Editing a minibinder against a nitroreductase

The target is a nitroreductase with this sequence: MSGRSSGPPRVIVKATEPVARALAGRRWFPLWAVIHHRGRRSGTAYATPVALVPTVNPHEIVIGLPWGVQTNWAHNVIAAGGATLRWKGRDQPVVAPRIVEAAEAATLARPAFRPIVRRMPAAIVLERA

The starting design is an 82-residue minibinder: MSEEEERRMLRREARILVKFLVRVARKKGQEEIAEALIEIGKEGFSAANYAKILLHFMQLAQAGVSEEEFEETFEEFLEEEQ

Structure prediction before any mutation:
Amino acid sequence: MSGRSSGPPRVIVKATEPVARALAGRRWFPLWAVIHHRGRRSGTAYATPVALVPTVNPHEIVIGLPWGVQTNWAHNVIAAGGATLRWKGRDQPVVAPRIVEAAEAATLARPAFRPIVRRMPAAIVLERA
Amino acid sequence: MSEEEERRMLRREARILVKFLVRVARKKGQEEIAEALIEIGKEGFSAANYAKILLHFMQLAQAGVSEEEFEETFEEFLEEEQ
């Protein structure tokens, strides 16, 4: 009898929620965040780790989209008009999401990061609320 | 916060990020990416090294690691960091 493929480990995550909350709440994670989003059709809540691109304007949040313009969590964020970023140990609301070409994203990045940002398939830009 | 304290925090963050990405790479059989990330982790934090980490993050997605696999590995990683 073949077994069923295992589903997402949501049950495991819930069983270890205190550990996950402790790690996600550490103040010293300024370049790494967790974006909370919901599936457009399923309504399922997801938490996706994202690496932030350092930006010139501190009110702008830039995140590369490794799966390009088809990145699912980014479209969930667009559909919701925003998201909550678990960032630097706090829940940072972000609004006005827009998916942009790599070239535009690079103009927002600090100079040291522009070469890598230009090589990304796409990026999403948000504003701190 | 002092510059020294901030630099220490950023070094720690970079090491944790590298550990996570190495786990992702190894689960997907991407040993070259895993080795590159490990070498970056030994070099410590700098803007140049963070840019390299971002590149490898992107390369894992391009090598076929799905959004779901990434999220699942992150959940496992958080469990082990305790």

The site is rich in aromatic rings and prolines, many of them in loops. In the starting design, helix 1 lies against the target's W28 to W32. Helix 3 runs from target F113 and I116 across to P66 and W67, and helix 4 covers target V34, T48 and P49, extending toward A20 and L23.

Every complex here is a computed model, and every binding outcome is a prediction rather than a measurement. Each variant is made from the best design so far, the incumbent, and compared with it. Edits are always to the binder, and target residues are marked as such.

The first variant combines F70→R and E75→R in helix 4. F70 has no consistent partner, while E75 rests on target V13. Applied to this binder, the pair is predicted to be highly detrimental to binding. No reliable complex emerges, so contacts cannot explain the loss. The starting design stays.

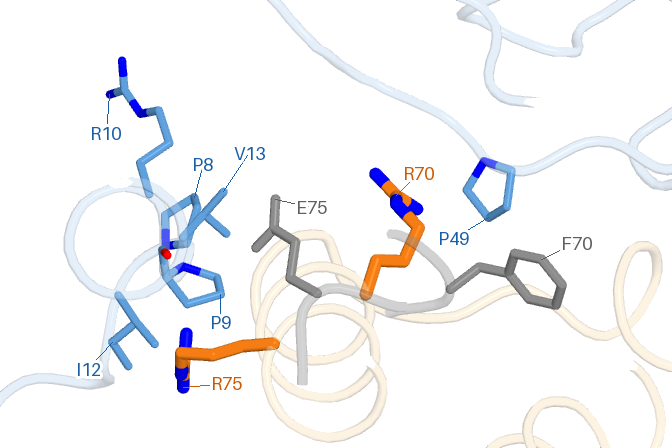
F70→R and E75→R near target R10, V13 and P49, with old side chains in gray, new ones in orange and target residues in blue. Each close-up shows one of several predicted models, with close polar atoms joined by dashes; some don't hold up in repeat predictions, and the text doesn't count them.

Next come F45→Y, V65→E, E68→Y and F74→D. F45 touches target L31, the V65 backbone hydrogen-bonds to target W67, E68 has no regular contact, and F74 sits against target W32, V34 and P49. Looking at these edits, the predicted verdict is strongly unfavorable. The binder finds no dependable placement. One suspect is D74, since burying a carboxylate among nonpolar groups is costly.

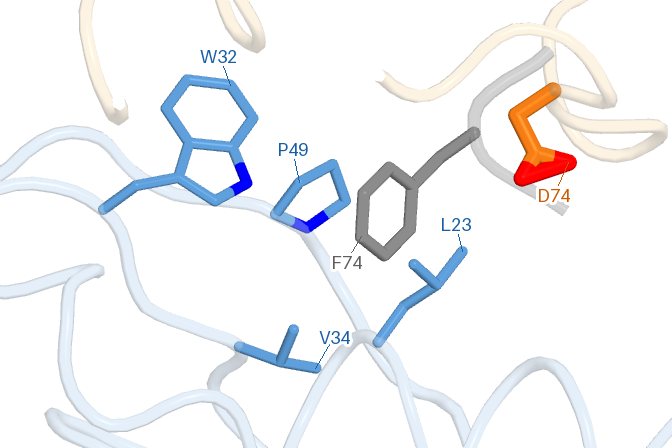
F74→D with target L23, W32, V34 and P49.

Another variant carries L55→F, E67→F, L78→Y and E79→D. L55 meets target I116 and R119, L78 meets target A20 and L23, and E79 meets target T16. E67 lies against target W67 and hydrogen-bonds to the backbone of target N72 and W73. This variant shows reduced predicted binding. Its placement is uncertain, but a phenyl ring at 67 cannot make those hydrogen bonds, which may contribute.

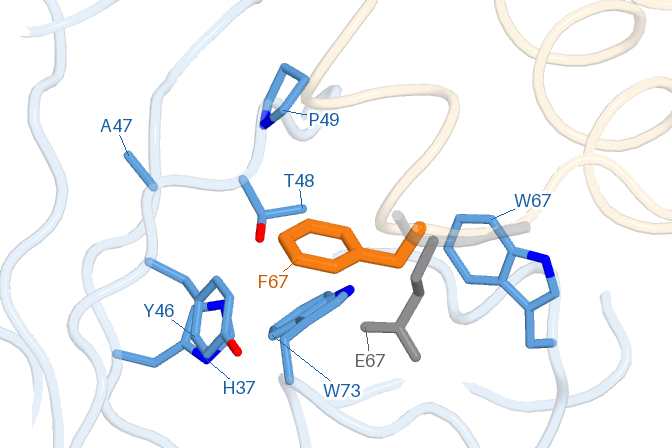
E67→F with target T48, P49, W67 and W73.

F45→D and V65→T change two loop residues, which contact target L31 and W67 respectively. The bottom line is poorer predicted binding. There is no trustworthy complex to inspect, though a charged aspartate seems an awkward partner for the target's leucine.

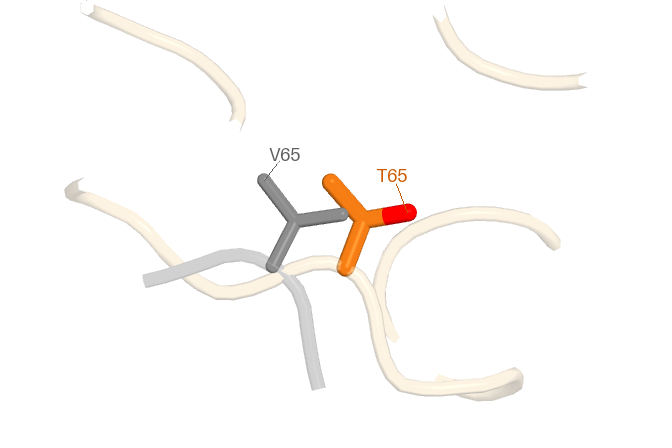
A close-up of V65→T in the binder.

The next set is L10→I, F20→L, S66→E and E79→P. L10 contacts target P30 and L31, F20 contacts target W32 and P49, S66 grazes target W67, and E79 touches target T16. In summary, predicted binding moves sharply downward. No clear binding arrangement appears. Proline lacks the backbone NH that a helix relies on, so P79 may disturb helix 4, but any of the four edits could matter.

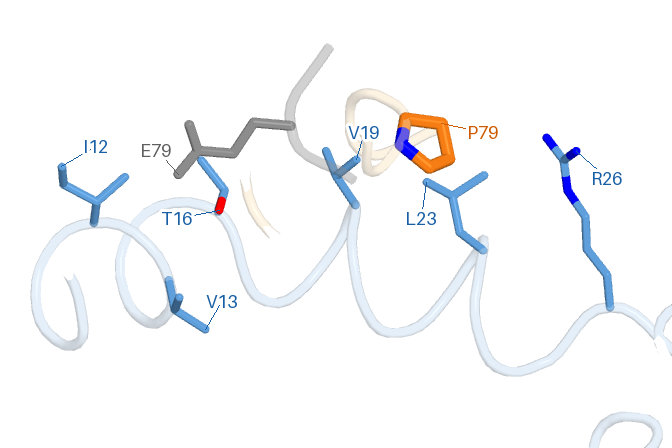
E79→P with target V13, T16, V19 and L23.

V65→M and E67→L alter the residues that hydrogen-bond to target W67 and to the backbone of target N72 and W73. Applied together, they are predicted to be detrimental to binding. M65 keeps its bond, which needs only the backbone. L67 still touches target W67 but makes no hydrogen bonds, and F74 loses target W32. These losses plausibly outweigh the packing that L54 and F57 gain.

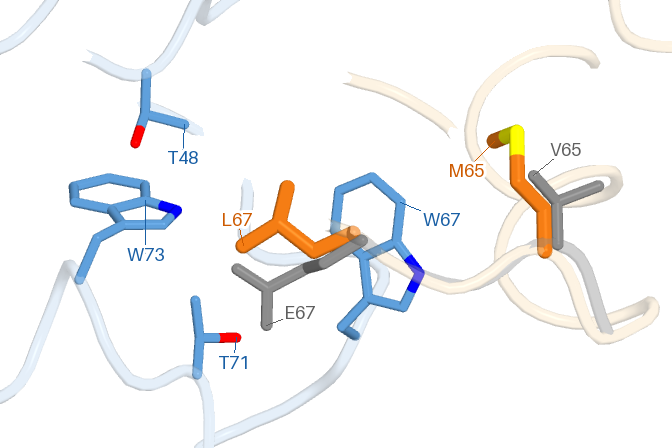
E67→L and V65→M with target T48, W67, T71 and W73.

In helix 4, F74→E replaces the ring facing target W32, V34 and P49, and L78→F replaces the leucine on target A20 and L23. Here the computed verdict on binding is strongly unfavorable. The model gives no settled complex. As with aspartate, a charge at 74 probably suits this nonpolar patch badly.

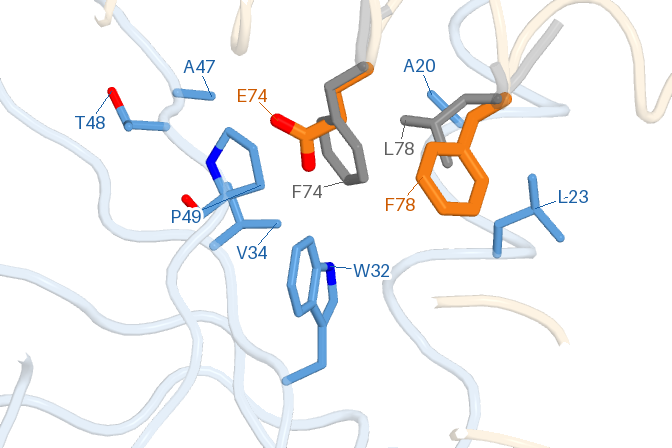
L78→F and F74→E with target A20, L23, W32, V34 and P49.

Now come L10→F, L17→F, M58→L and F74→W. L10 touches target P30 and L31, L17 touches target W32, M58 meets target P66 and M120, and F74 covers target W32, V34 and P49. This variant shows greatly improved predicted binding and becomes the incumbent, carrying all four edits forward.

The binder shifts on the target. F10 now meets target W28, F29 and L31, F17 adds target A51, L58 adds target R119, and W74 brings a broader ring to the same partners. E13 gives up its hydrogen bond to target L31, but bonds to target W32 through its own backbone and reaches target K88. Larger aromatics may fill the space around target W32 better, although no single edit can take the credit.

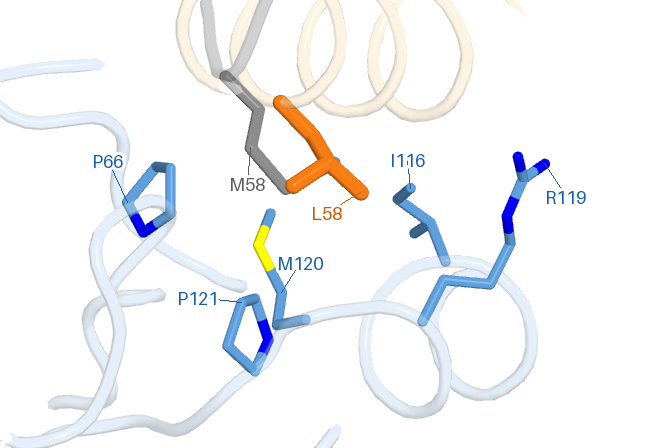
M58→L with target P66, I116, R119, M120 and P121.

E13→M and L58→F follow. E13 forms a salt bridge with target K88, and L58 nestles among target P66, R119 and M120. The bottom line is much poorer predicted binding. M13 retains the backbone bond to target W32 and still touches target K88, but cannot pair with its charge. F58 trades target R119 for G64 as the binder moves. The missing salt bridge, the bulkier ring or both could be responsible.

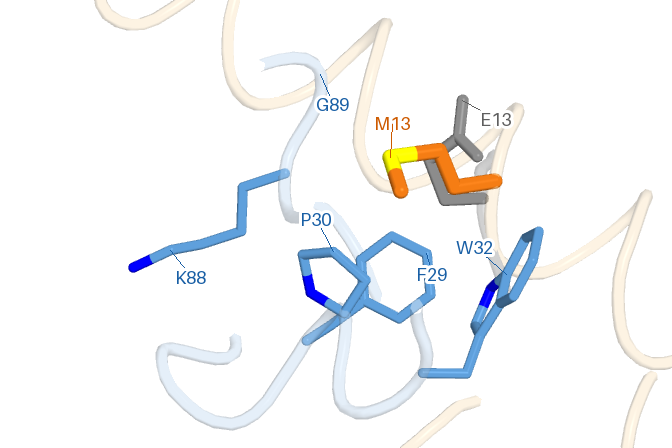
E13→M with target F29, P30, W32 and K88.

R11→F changes a residue with no lasting target contact, while E67→Q changes the glutamate bonded to the backbone of target N72 and W73. Predicted binding moves upward, and both edits join the incumbent. Q67 lies against target W67 and T71 and hydrogen-bonds to the backbone of target Q70 and N72. An amide can donate as well as accept hydrogen bonds, which may suit this stretch of backbone. F11 stays off the interface, making Q67 the likelier contributor, though neither is tested alone.

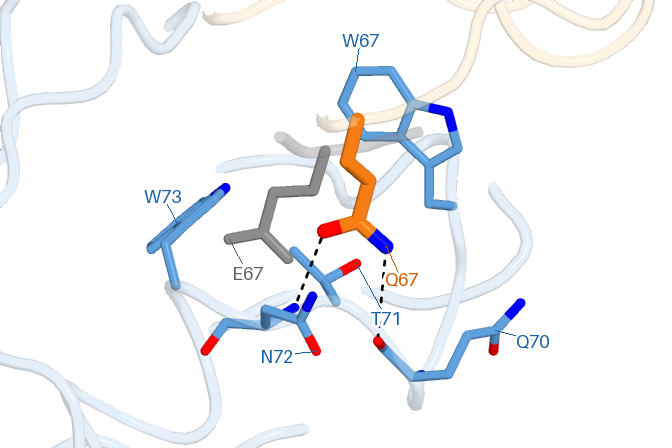
E67→Q with target W67, Q70, T71, N72 and W73.

The next variant has M1→P, E6→A, F57→W and Q67→L. M1 brushes target W28, E6 has no regular partner, F57 touches target A51, P66 and W67, and Q67 makes the bonds just described. Applied to this binder, the set is predicted to be roughly neutral for binding, and it is not kept. W57 adds target V50 and G64, A6 reaches target L23, and L67 rests on target W67 and W73. Extra packing may offset the hydrogen bonds lost at 67.

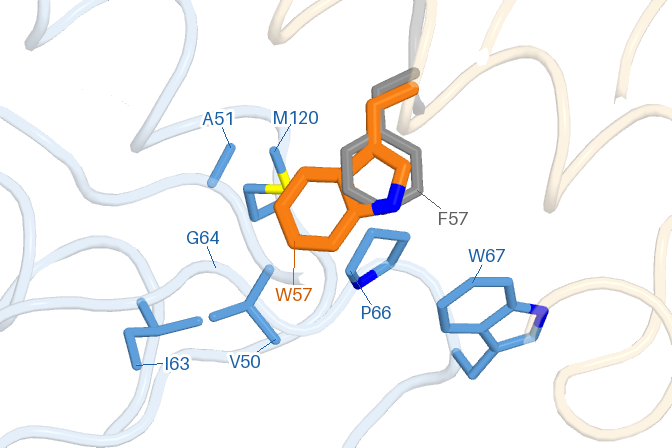
F57→W with target V50, A51, G64, P66 and W67.

E3→M and S66→N replace a glutamate that pairs with target R21 and a serine that skims target W67. The predicted binding verdict is about neutral, so the incumbent stands. M3 finds no stable partner, and N66 remains marginal. The salt bridge seems to be worth little, perhaps because it lies near the chain's end, where water competes for charges.

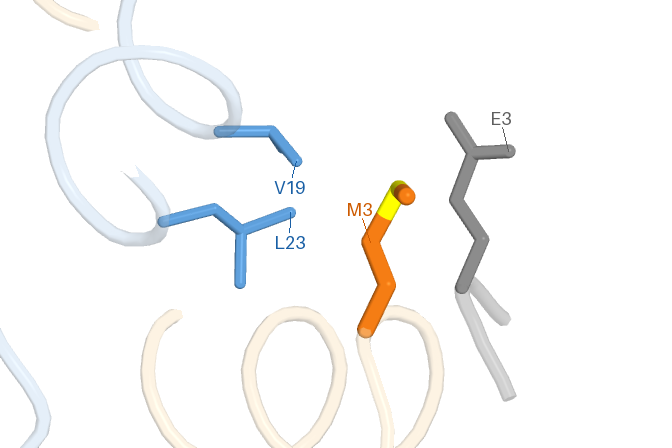
E3→M with target V19 and L23.

E13→A, F17→L, L58→Y and F70→A arrive together. In the incumbent, E13 engages target W32, W87 and K88, and F17 meets target W32 and A51. L58 sits by target P66 and R119 to P121, and F70 now touches target P49 and W67. The variant shows greatly reduced predicted binding. No convincing complex forms in the model. Removing a salt bridge and two rings while enlarging 58 offers several possible causes.

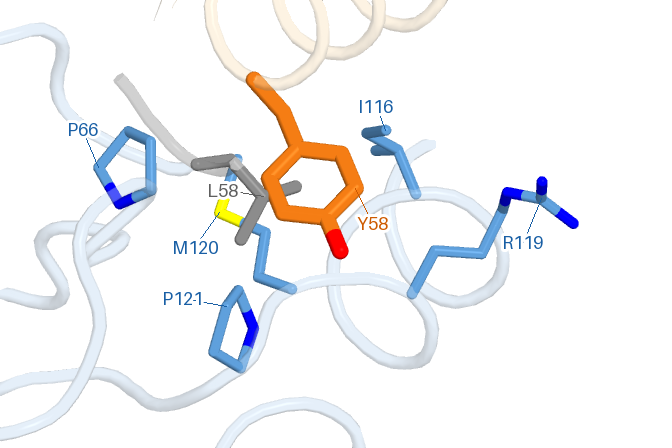
L58→Y with target P66, I116, R119, M120 and P121.

F10→L restores the starting residue at 10, alongside F57→E. F10 currently touches just L31 on the target, and F57 touches target A51, P66 and W67. The bottom line is improved predicted binding, and both edits pass into the incumbent.

L10 now contacts target P30 and W87, and its neighbor M9 also reaches target W87. E57 keeps only target P66. The smaller leucine may let helix 1 settle against target W87, a contact it did not make in the starting design, so its value probably depends on the surrounding edits. The contacts do not show whether E57 helps.

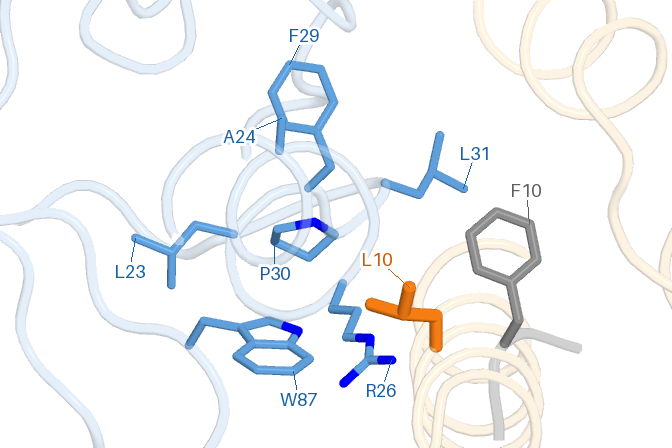
F10→L with target F29, P30, L31 and W87.

F70→I and W74→F edit the rings that face target W67 and target W32, V34 and P49, respectively. Predicted binding heads steeply downward. I70 keeps its partner, but F74 misses target V34 and the binder shifts. M9 and L10 leave target W87, and E13 loses its backbone bond to target W32. Tryptophan's bulk in helix 4 may help hold helix 1 in position too.

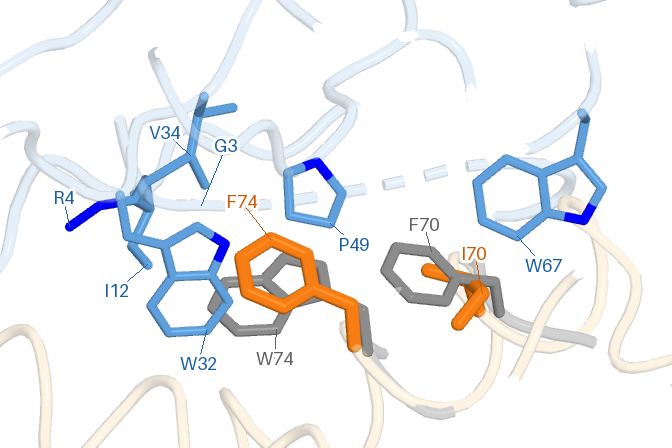
W74→F and F70→I with target W32, V34, P49 and W67.

Next are E3→W, I53→M, V65→I and W74→M. E3 now leans on target R26, I53 is off the interface, V65 bonds to target W67, and W74 covers its usual patch. These edits are predicted to be highly detrimental to binding. W3 and M53 have no steady partners, and I65 preserves the backbone bond. M74 retains only target P49, and M9 and L10 again slip off target W87. A flexible methionine seems a poor substitute for the broad, flat indole.

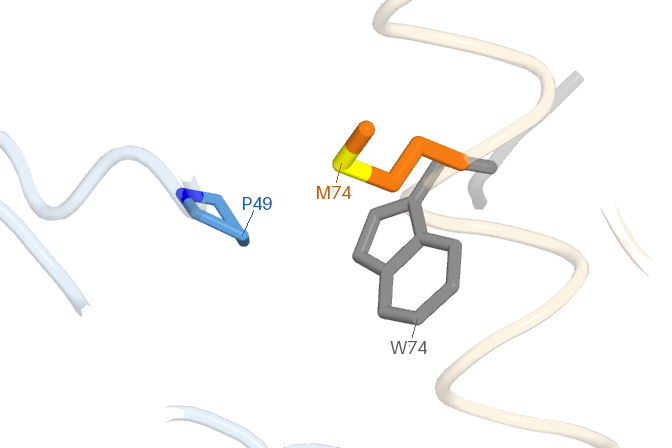
W74→M with target P49.

F17→W and L58→F enlarge two interface residues. F17 lies on target W32, P49 and A51, and L58 on target P66, R119 and M120. Looking at this pair, the computed binding verdict is strongly unfavorable. W17 loses target P49, F58 exchanges target R119 for P121, and M9 and L10 part from target W87. The larger rings may push the binder out of register.

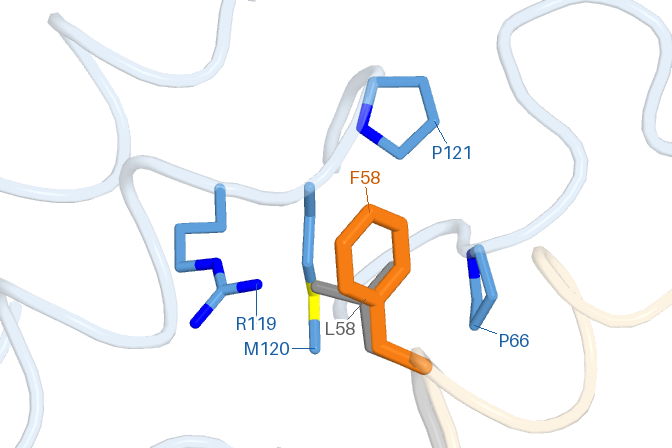
L58→F with target P66, R119, M120 and P121.

Another variant combines L10→F, L58→F, A61→I and F70→K. L10 touches target P30 and W87, L58 has the partners just named, A61 meets target P66 and W67, and F70 rests on target W67. It shows much weaker predicted binding. F10 spreads over target W28 to L31, F58 adds target I116, I61 keeps its partners, and K70 makes only glancing contact. Meanwhile the binder shifts, and E13 loses its salt bridge to target K88. Local gains in packing apparently fail to repay what is lost elsewhere.

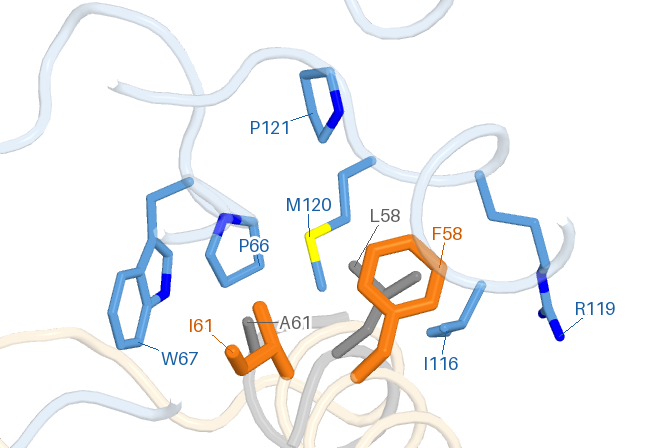
L58→F and A61→I with target P66, W67, I116, R119 and M120.

F17→M and E71→D change the ring on target W32, P49 and A51 and the glutamate on target T48. In summary, predicted binding moves far downward. M17 holds only target W32, the shorter D71 hardly reaches target T48 and P49, and M9 and L10 lose target W87 as the binder moves. Both the ring at 17 and the reach at 71 may matter.

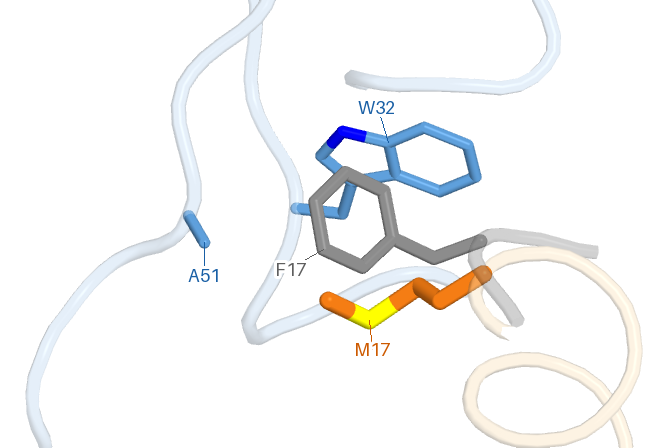
F17→M with target W32 and A51.

The best design overall is the incumbent produced by F10→L and F57→E, and it is predicted to bind far better than the start. Its net edits are R11→F, L17→F, F57→E, M58→L, E67→Q and F74→W.

Its sequence is: MSEEEERRMLFREARIFVKFLVRVARKKGQEEIAEALIEIGKEGFSAANYAKILLHELQLAQAGVSQEEFEETWEEFLEEEQ

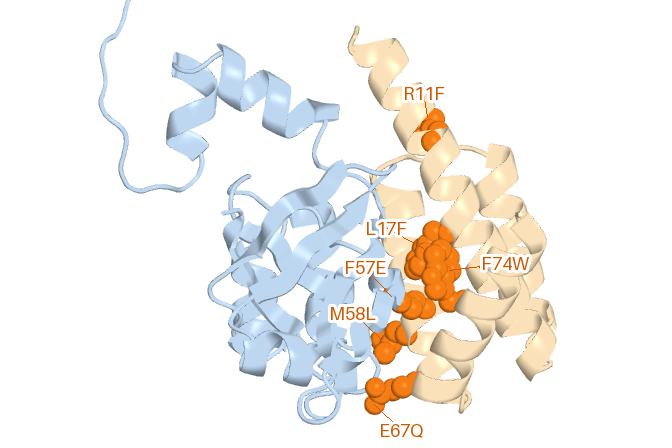
The whole final complex, with the target in pale blue, the binder in pale orange and side chains that differ from the start as orange spheres.

What does this target want from a binder? The predictions favor aromatic cover around target W32 and P49, with phenylalanine at binder position 17 and tryptophan at 74. Beside it, they favor M9 and L10 against target W87, and a glutamate at 13 to pair with target K88. Along helix 3, leucine at 58 suits the space among target P66, R119 and M120, while A47, Y50 and A51 cover target F113. Around target W67, the favored arrangement has A61 and F70 for packing, a backbone hydrogen bond from 65, and a glutamine at 67 bonding to the target's backbone.

The predictions disfavor acidic or smaller residues at 74, aromatic rings at 58, loss of the charge at 13, and replacement of phenylalanine at 17 or 70. Because the edits always come in groups, these preferences are inferences. Across them, the models favor side chains sized so that helices 1, 3 and 4 can all sit on the target at once.